Side-chain swaps in a nanobody against Bacteroides acyl carrier protein

The target is acyl carrier protein from Bacteroides: MERTEVLSKIQEILADAIDNEDLVLSETSSPSSVDDWDSLVHFNMIMELQSEYGVRFGTAEIQGWCCVGDIITSIIAKV

The starting nanobody, numbered sequentially along its chain, is: QVQLQESGGGLVQAGGSLRLSCAASGTIISIDPVGWYRQAPGKERELVAGILGDDITAYADSVKGRFTISRDNAKNTVYLQMNSLKPEDTAVYYCAVRALVLGSGGRWRSYWGQGTQVTVSS

Predicted complex (target, then binder):
């Protein structure tokens, strides 16, 4: 599974959740760097990623994410 | 075989309170995370509150300070306490969960309840 494929999926999910079809993410993107990425959007993203990849994230793992790159790493480690 | 049952809806005057429950039964071992969604007539379904683990919560801006999500792991039940209700809170409320079910080989799957109507009169 390629990191760019996972990045594209996260981008799709977030773009839909914040209603911004022009959203472009990088691995350094974070809630502090992306407008409208609030706690509700973050929760929705987690629900959708767990469903998409058939994975479950732990609470400590989620709280440790600093950026999209960390999320990608978490997904790849579980699939 | 997995049943999610929302309850606690009904008709209430503006300013009033309701407490919704989402109870999981059957062969469910665990539920996590849990989200409460609502759908008003003519509108898209929207996430209003979520809980992950015991204490990671999120709320839509429109309900912050008025709604509180909580869970009882022993009963596999999640609650949404709704205070200071407004007519614009009128909707069918659904719970959605990720659940681990006995016999699934450790796989988590998504489940939705059938909904409970909340009507807030002015």
């Amino acid at each position: 599974m390629e990191r760019t494929e996972v990045l594209s999926k996260i981008q799709e999910i977030l773009a839909d959740a914040i209603d911004n079809e022009d959203l472009v993410l990088s691995e350094t993107s974070s809630p502090s760097s992306v407008d409208d990425w609030d706690s509700l959007v973050h929760f929705n993203m987690i629900m959708e990623l767990q469903s998409e990849y058939g994975v479950r994230f732990g609470t400590a793992e989620i709280q440790g994410w600093c950026c999209v790159g960390d999320i990608i790493t978490s997904i790849i480690a579980k699939v | 075989q997995v049943q999610l049952q929302e309850s606690g809806g009904g008709l209430v005057q503006a300013g009033g309170s309701l407490r919704l429950s989402c109870a999981a039964s059957g062969t469910i071992i665990s539920i996590d995370p849990v989200g409460w969604y609502r759908q008003a007539p003519g509108k898209e379904r929207e996430l209003v509150a979520g809980i992950l683990g015991d204490d990671i919560t999120a709320y839509a801006d429109s309900v912050k300070g008025r709604f509180t999500i909580s869970r009882d792991n022993a009963k596999n039940t999640v609650y949404l306490q709704m205070n200071s209700l407004k007519p614009e809170d009128t909707a069918v409320y659904y719970c959605a969960v990720r659940a681990l079910v006995l016999g699934s080989g450790g796989r988590w799957r998504s489940y939705w309840g059938q909904g409970t109507q909340v009507t807030v009169s002015s």

All structures and binding effects described here are computed predictions, and none has been measured in an experiment.

What does p.Pro33Trp do in the binder's CDR1? The modelled interface deteriorates. Pro33 rests against target Phe43 and Met47, whereas the tryptophan design cannot be placed reliably on the target. This nonpolar patch may suit a compact ring better than a bulky one.

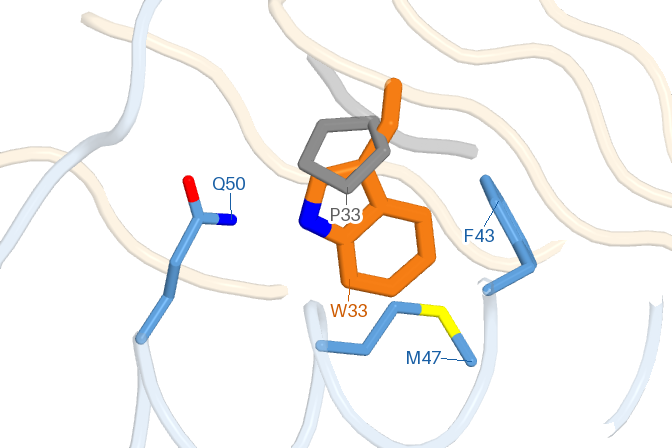
The p.Pro33Trp swap, with the old side chain gray, the new one orange, and target Phe43, Met47 and Gln50 blue. Only one of the repeated predictions is pictured each time, with dashes for its possible hydrogen bonds; the description keeps to bonds found in a majority of the models.

How does p.Tyr59Asn fare in CDR2? It makes the modelled interface deteriorate. Tyr59 only grazes target Ser39 and Leu40, yet with asparagine no dependable binding arrangement emerges. Such faint contacts do not explain the result.

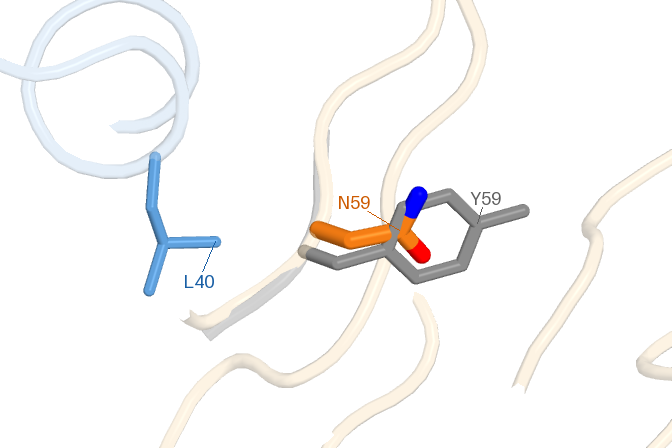
The p.Tyr59Asn swap beside target Leu40.

What follows when p.Asp32Gln in CDR1 accompanies p.Tyr59Gln in CDR2? The modelled interface deteriorates sharply, and the binder's placement becomes uncertain. Neutral glutamine cannot reproduce the salt bridge from Asp32 to target Arg56. That is a plausible cause, although the effects of the two swaps cannot be separated.

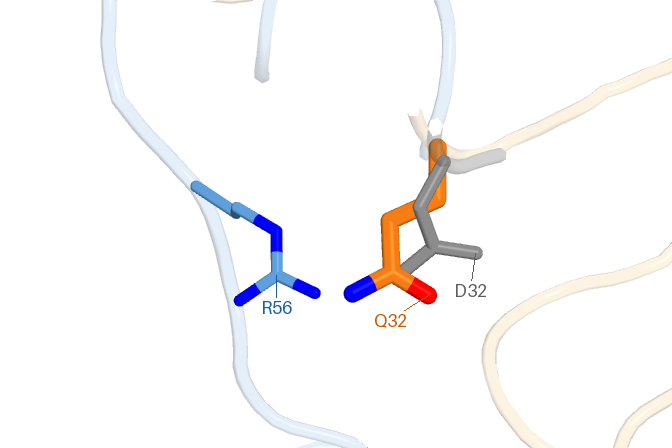
The p.Asp32Gln swap near target Arg56, with the variant overlaid on the parent's pose.

What comes of p.Leu102Arg in CDR3? The modelled interface improves, and this design becomes the parent sequence. A greasy side chain gives way to a charged one, but neither keeps a consistent contact with the target, so the contacts leave the gain unexplained.

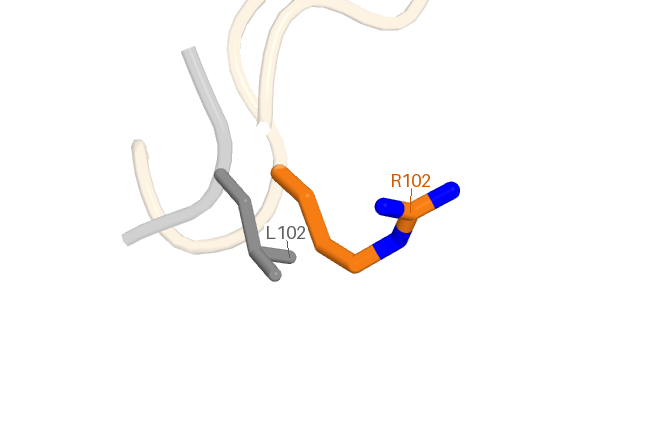
The p.Leu102Arg swap, with no target residue near enough to draw.

Does p.Ile56Leu in CDR2 make a difference? The modelled interface is essentially unchanged, so the parent sequence keeps isoleucine. Both isomers lie against target Thr59 and Gln63, suggesting that this spot accepts either branching pattern in a medium-sized hydrophobic residue.

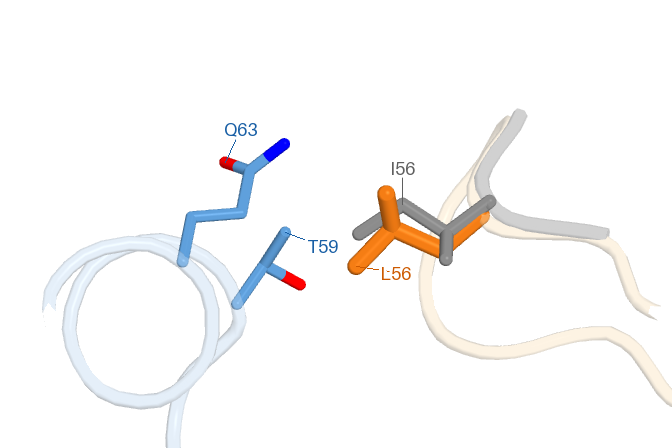
The p.Ile56Leu swap beside target Thr59 and Gln63.

What happens with p.Arg98Asn in CDR3? The modelled interface improves greatly, and the swap enters the parent sequence. Arg98 lay against target Gln50 and hydrogen-bonded to the backbone of Val55; Asn98 instead touches target Met47 and hydrogen-bonds to Gln50. Hydrogen bonds also appear elsewhere, from the binder's Asp32 backbone to target Gln50, from framework Tyr37 to target Asn44, and from binder Arg107 to the target's Glu52 backbone. The shorter amide, which can both donate and accept hydrogen bonds, may let the whole binding face settle more snugly.

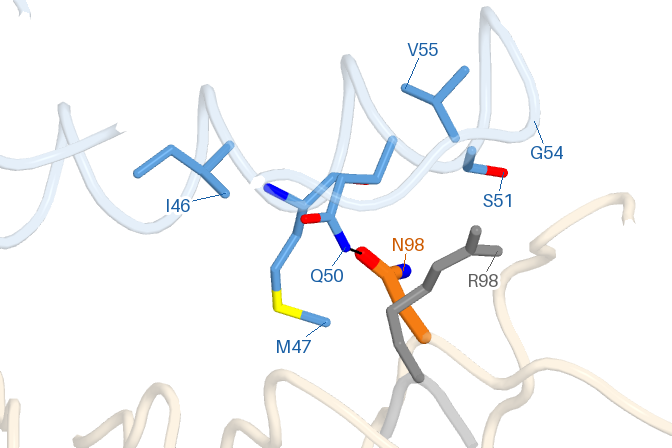
The p.Arg98Asn swap among target Ile46, Met47, Gln50, Ser51, Gly54 and Val55.

How do p.Val34Tyr in CDR1 and p.Ala58Phe in CDR2 fare together? The modelled interface improves, and both are carried forward. Position 34 only brushes target Phe43 before and after. Ala58 met target Ser39 and Leu40, while Phe58 meets Ser39 and Phe43, and framework Leu47 loses touch with target Asn44. The new contact between aromatic rings could explain the gain, but neither swap is tested alone.

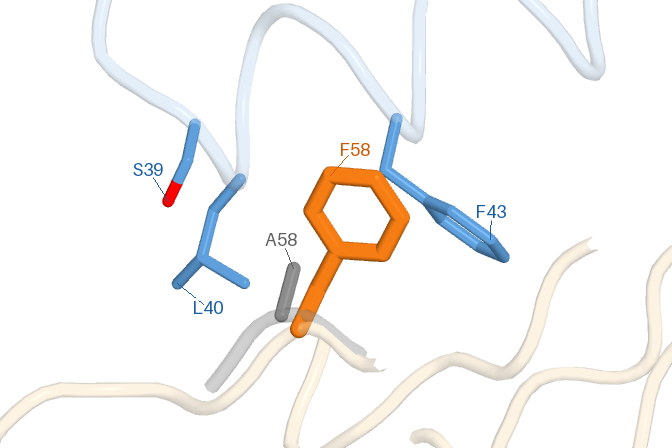
The p.Ala58Phe swap beside target Ser39, Leu40 and Phe43.

What is the effect of p.Asp32Met in CDR1? The modelled interface deteriorates severely. Methionine preserves the backbone hydrogen bond to target Gln50 and still leans on Arg56, but the salt bridge to that arginine is gone. Because this swap comes alone, it points to the negative charge as the feature that matters.

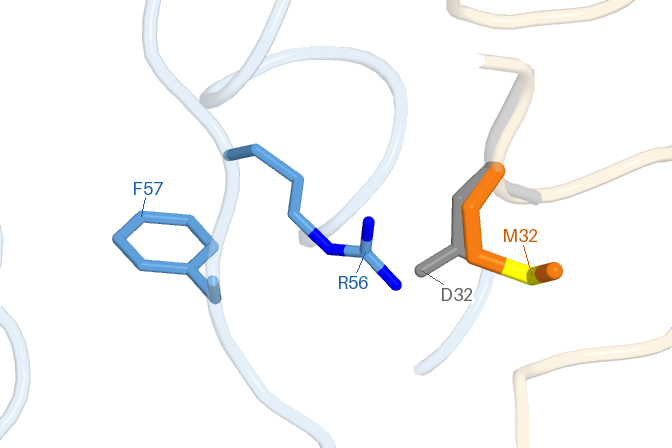
The p.Asp32Met swap near target Arg56 and Phe57.

Where does p.Leu52Phe in CDR2 lead? Here the modelled interface deteriorates. Leu52 nestles among target Phe43, Ile46, Thr59 and Ile62. Phenylalanine gives up Phe43, retains the others and reaches Gln50 and Phe57. Leucine's shape probably fits this largely hydrophobic surface better, even though the ring extends farther.

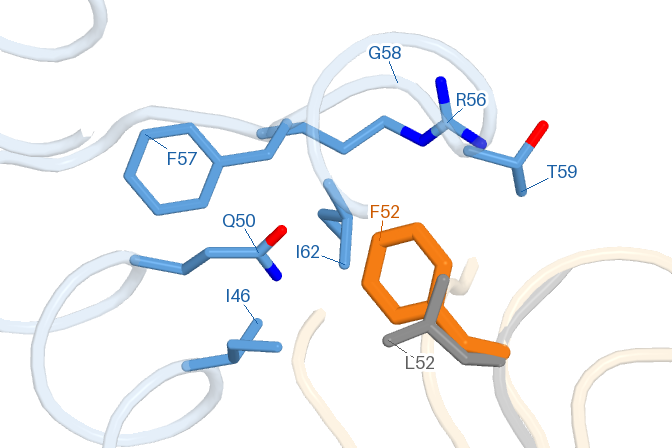
The p.Leu52Phe swap amid target residues including Ile46, Gln50, Phe57, Thr59 and Ile62.

What if p.Tyr34Leu in CDR1 is paired with p.Ser110Asn in CDR3? The modelled interface deteriorates by a wide margin. Leu34, like the tyrosine, scarcely reaches target Phe43. Ser110 hydrogen-bonded to target Ser51 through both backbone and side chain; Asn110 keeps the backbone bond, but its side chain merely rests on Ser51 and bonds to the target's Met47 backbone instead. Packing is also lost between binder Asp32 and target Arg56, and between binder Ile56 and target Gln63. The longer amide may nudge the binder out of register, though either swap could be responsible.

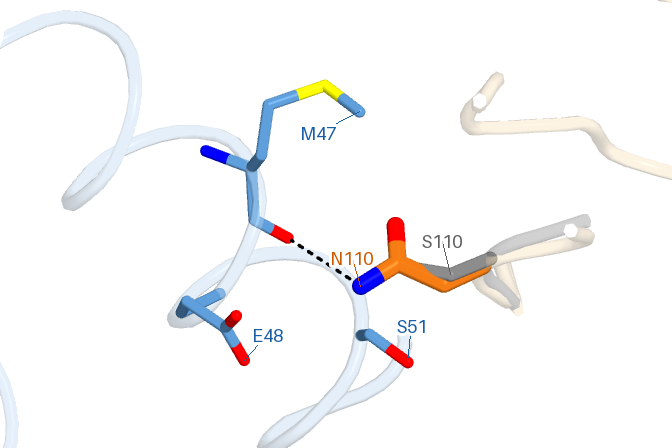
The p.Ser110Asn swap beside target Met47, Glu48 and Ser51.

How does a design with p.Asp32Trp in CDR1 and p.Arg107Leu in CDR3 compare with the parent sequence? Its modelled interface deteriorates greatly. Trp32 keeps the backbone bond to target Gln50 and spreads over Gln50, Arg56 and Ile62, but offers no salt bridge. Leu107 still touches target Gly54, without arginine's hydrogen bonds to the Ser51 and Glu52 backbone. Binder Leu52 also parts from target Ile46, and binder Ile56 from target Thr59 and Gln63. Added hydrophobic surface appears to be a poor trade for these polar links, although each swap's share is unknown.

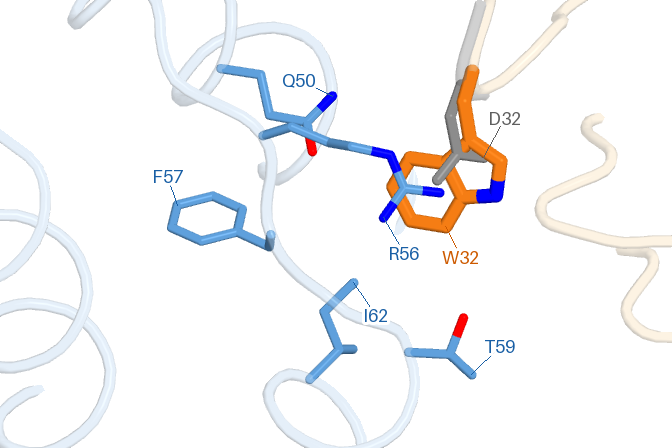
The p.Asp32Trp swap among target Gln50, Arg56, Phe57, Thr59 and Ile62.

What does p.Trp108Leu bring to CDR3? The modelled interface deteriorates steeply. Trp108 lies along target Gly54, Val55 and Arg56, with a main-chain hydrogen bond to Gly54. Leucine keeps all of this and adds target Gln50, but the binder's Asp32 backbone loses its bond to Gln50. The broad indole ring may cover this target loop in a way that leucine cannot.

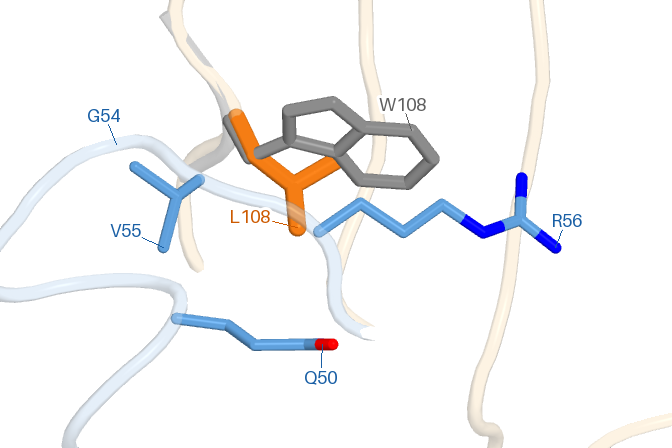
The p.Trp108Leu swap beside target Gln50, Gly54, Val55 and Arg56.

What results from p.Tyr59Ile in CDR2 together with p.Val97Ala in CDR3? With this pair, the modelled interface deteriorates. Before and after, position 59 only skims target Leu40 and position 97 only skims target Met47. However, binder Asp32 loses its backbone bond to target Gln50, and binder Ile56 leaves target Gln63. One or both swaps may act indirectly, by changing how the loops are supported.

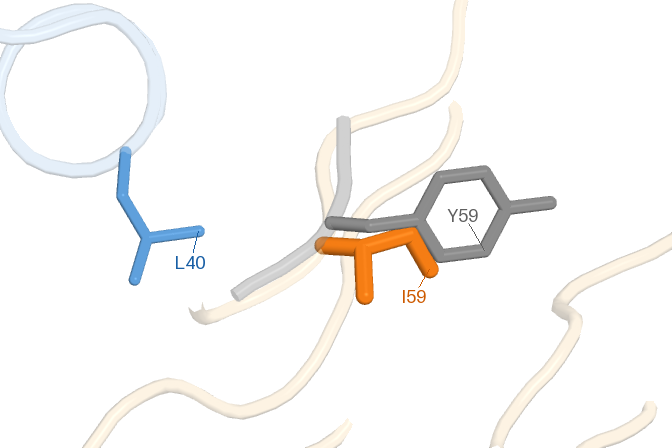
The p.Tyr59Ile swap near target Leu40.

What does p.Asn98Arg, restoring the original CDR3 residue, do in the current parent sequence? The modelled interface deteriorates heavily. Arginine touches target Met47 and Ser51 but lacks asparagine's hydrogen bond to Gln50. The bonds that binder Asp32, Tyr37 and Arg107 gained with Asn98 vanish too, supporting the idea that this position organizes a wider network.

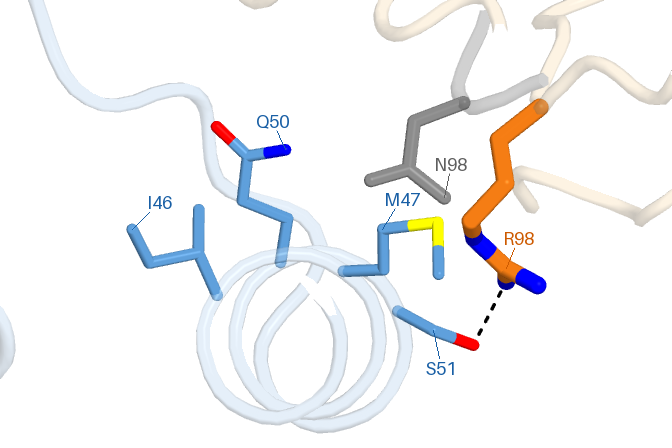
The p.Asn98Arg swap among target Ile46, Met47, Gln50 and Ser51.

How is p.Tyr59Asp received in CDR2? The modelled interface holds about level, and the parent sequence retains tyrosine. Either residue makes only glancing contact with target Leu40, though binder Leu52 slips off target Ile46. An aromatic ring thus seems dispensable here in this parent, and the contacts do not reveal why the similarly sized asparagine fared worse in the starting design.

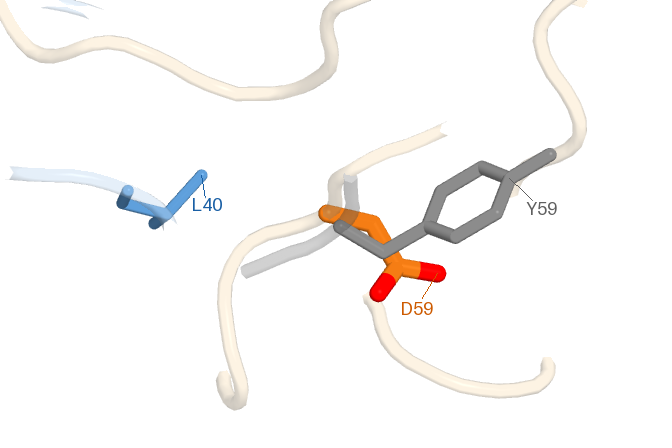
The p.Tyr59Asp swap near target Leu40.

What happens when CDR2 takes p.Gly50Glu? The modelled interface deteriorates drastically. Gly50 sits just within reach of target Phe43, and the glutamate design finds no trustworthy docking position. There is probably little room for a long side chain here, and burying a charge beside a nonpolar ring would be costly.

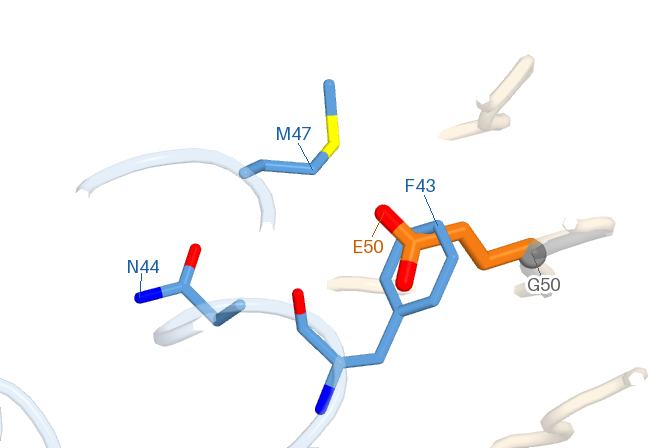
The p.Gly50Glu swap near target Phe43, Asn44 and Met47, with the variant overlaid on the parent's pose.

What do the neighboring CDR3 swaps p.Arg107Glu and p.Trp108Phe produce? Together they make the modelled interface deteriorate sharply. Glu107 stays against target Gly54, but its carboxylate cannot donate the hydrogen bonds that arginine made to the Ser51 and Glu52 backbone. Phe108 keeps the main-chain bond to target Gly54 and still covers Val55 and Arg56, but no longer packs against Gly54. Either loss, or both, could account for the result.

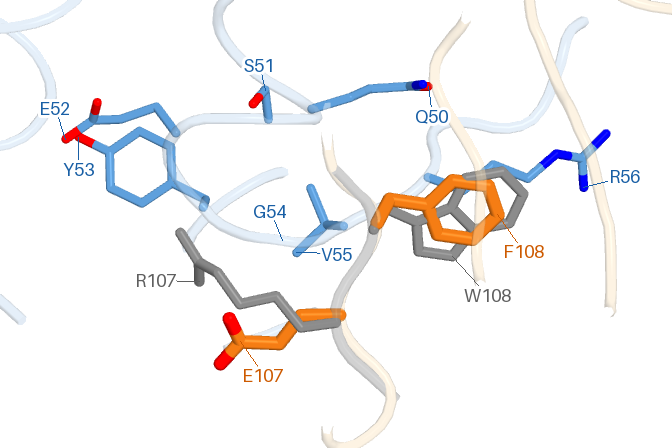
The p.Arg107Glu and p.Trp108Phe swaps along target Gln50 through Arg56.

How does p.Pro33Leu play out in CDR1? The modelled interface deteriorates greatly. Leucine meets target Phe43 and Met47 just as proline does, but neighboring binder Asp32 loses its backbone bond to target Gln50. Since tryptophan also fares worse here, proline may contribute both a compact fit and a restraint on the loop's shape.

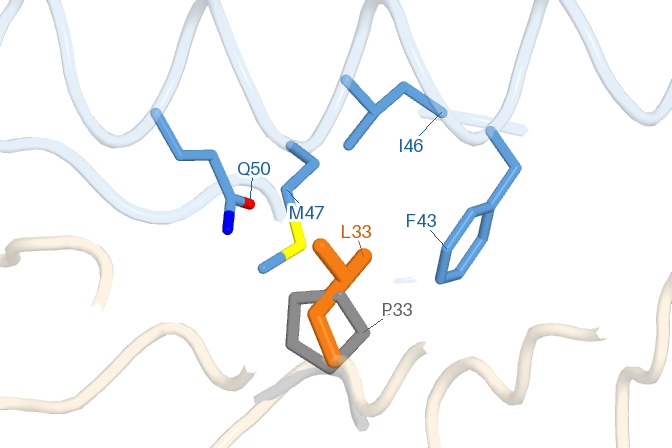
The p.Pro33Leu swap beside target Phe43, Ile46, Met47 and Gln50.

The best design overall carries p.Val34Tyr, p.Ala58Phe, p.Arg98Asn and p.Leu102Arg. Its modelled interface is predicted with confidence and improves greatly on the starting one.

Its sequence is: QVQLQESGGGLVQAGGSLRLSCAASGTIISIDPYGWYRQAPGKERELVAGILGDDITFYADSVKGRFTISRDNAKNTVYLQMNSLKPEDTAVYYCAVNALVRGSGGRWRSYWGQGTQVTVSS

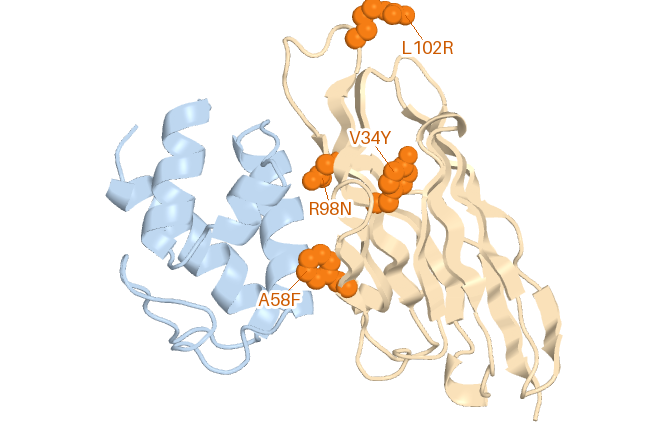
The final complex, with the target pale blue, the binder pale orange, and side chains that differ from the start as orange spheres.

Against this target, the predictions favor closely fitted hydrophobic residues over the helices. Binder Pro33 covers target Phe43 and Met47, while binder Leu47, Leu52 and Phe58 also gather around Phe43. Isoleucine or leucine at binder position 56 serves for target Thr59 and Gln63.

Around that core, they favor specific polar partners: a negative Asp32 for target Arg56, a short amide at position 98 for target Gln50, and Tyr37 for target Asn44. In CDR3, the broad ring of Trp108 suits the target loop from Gly54 to Arg56. Arg107 and Ser110 supply hydrogen bonds around target Ser51, although both are tested only in paired swaps. Arg102 is favored without an evident contact.

The predictions weigh against removing the charge at binder position 32, enlarging Pro33, Gly50 or Leu52, returning arginine to position 98, or shrinking Trp108. A side chain that touches more of the target is no gain in these models when it disturbs the salt bridge or the surrounding hydrogen bonds.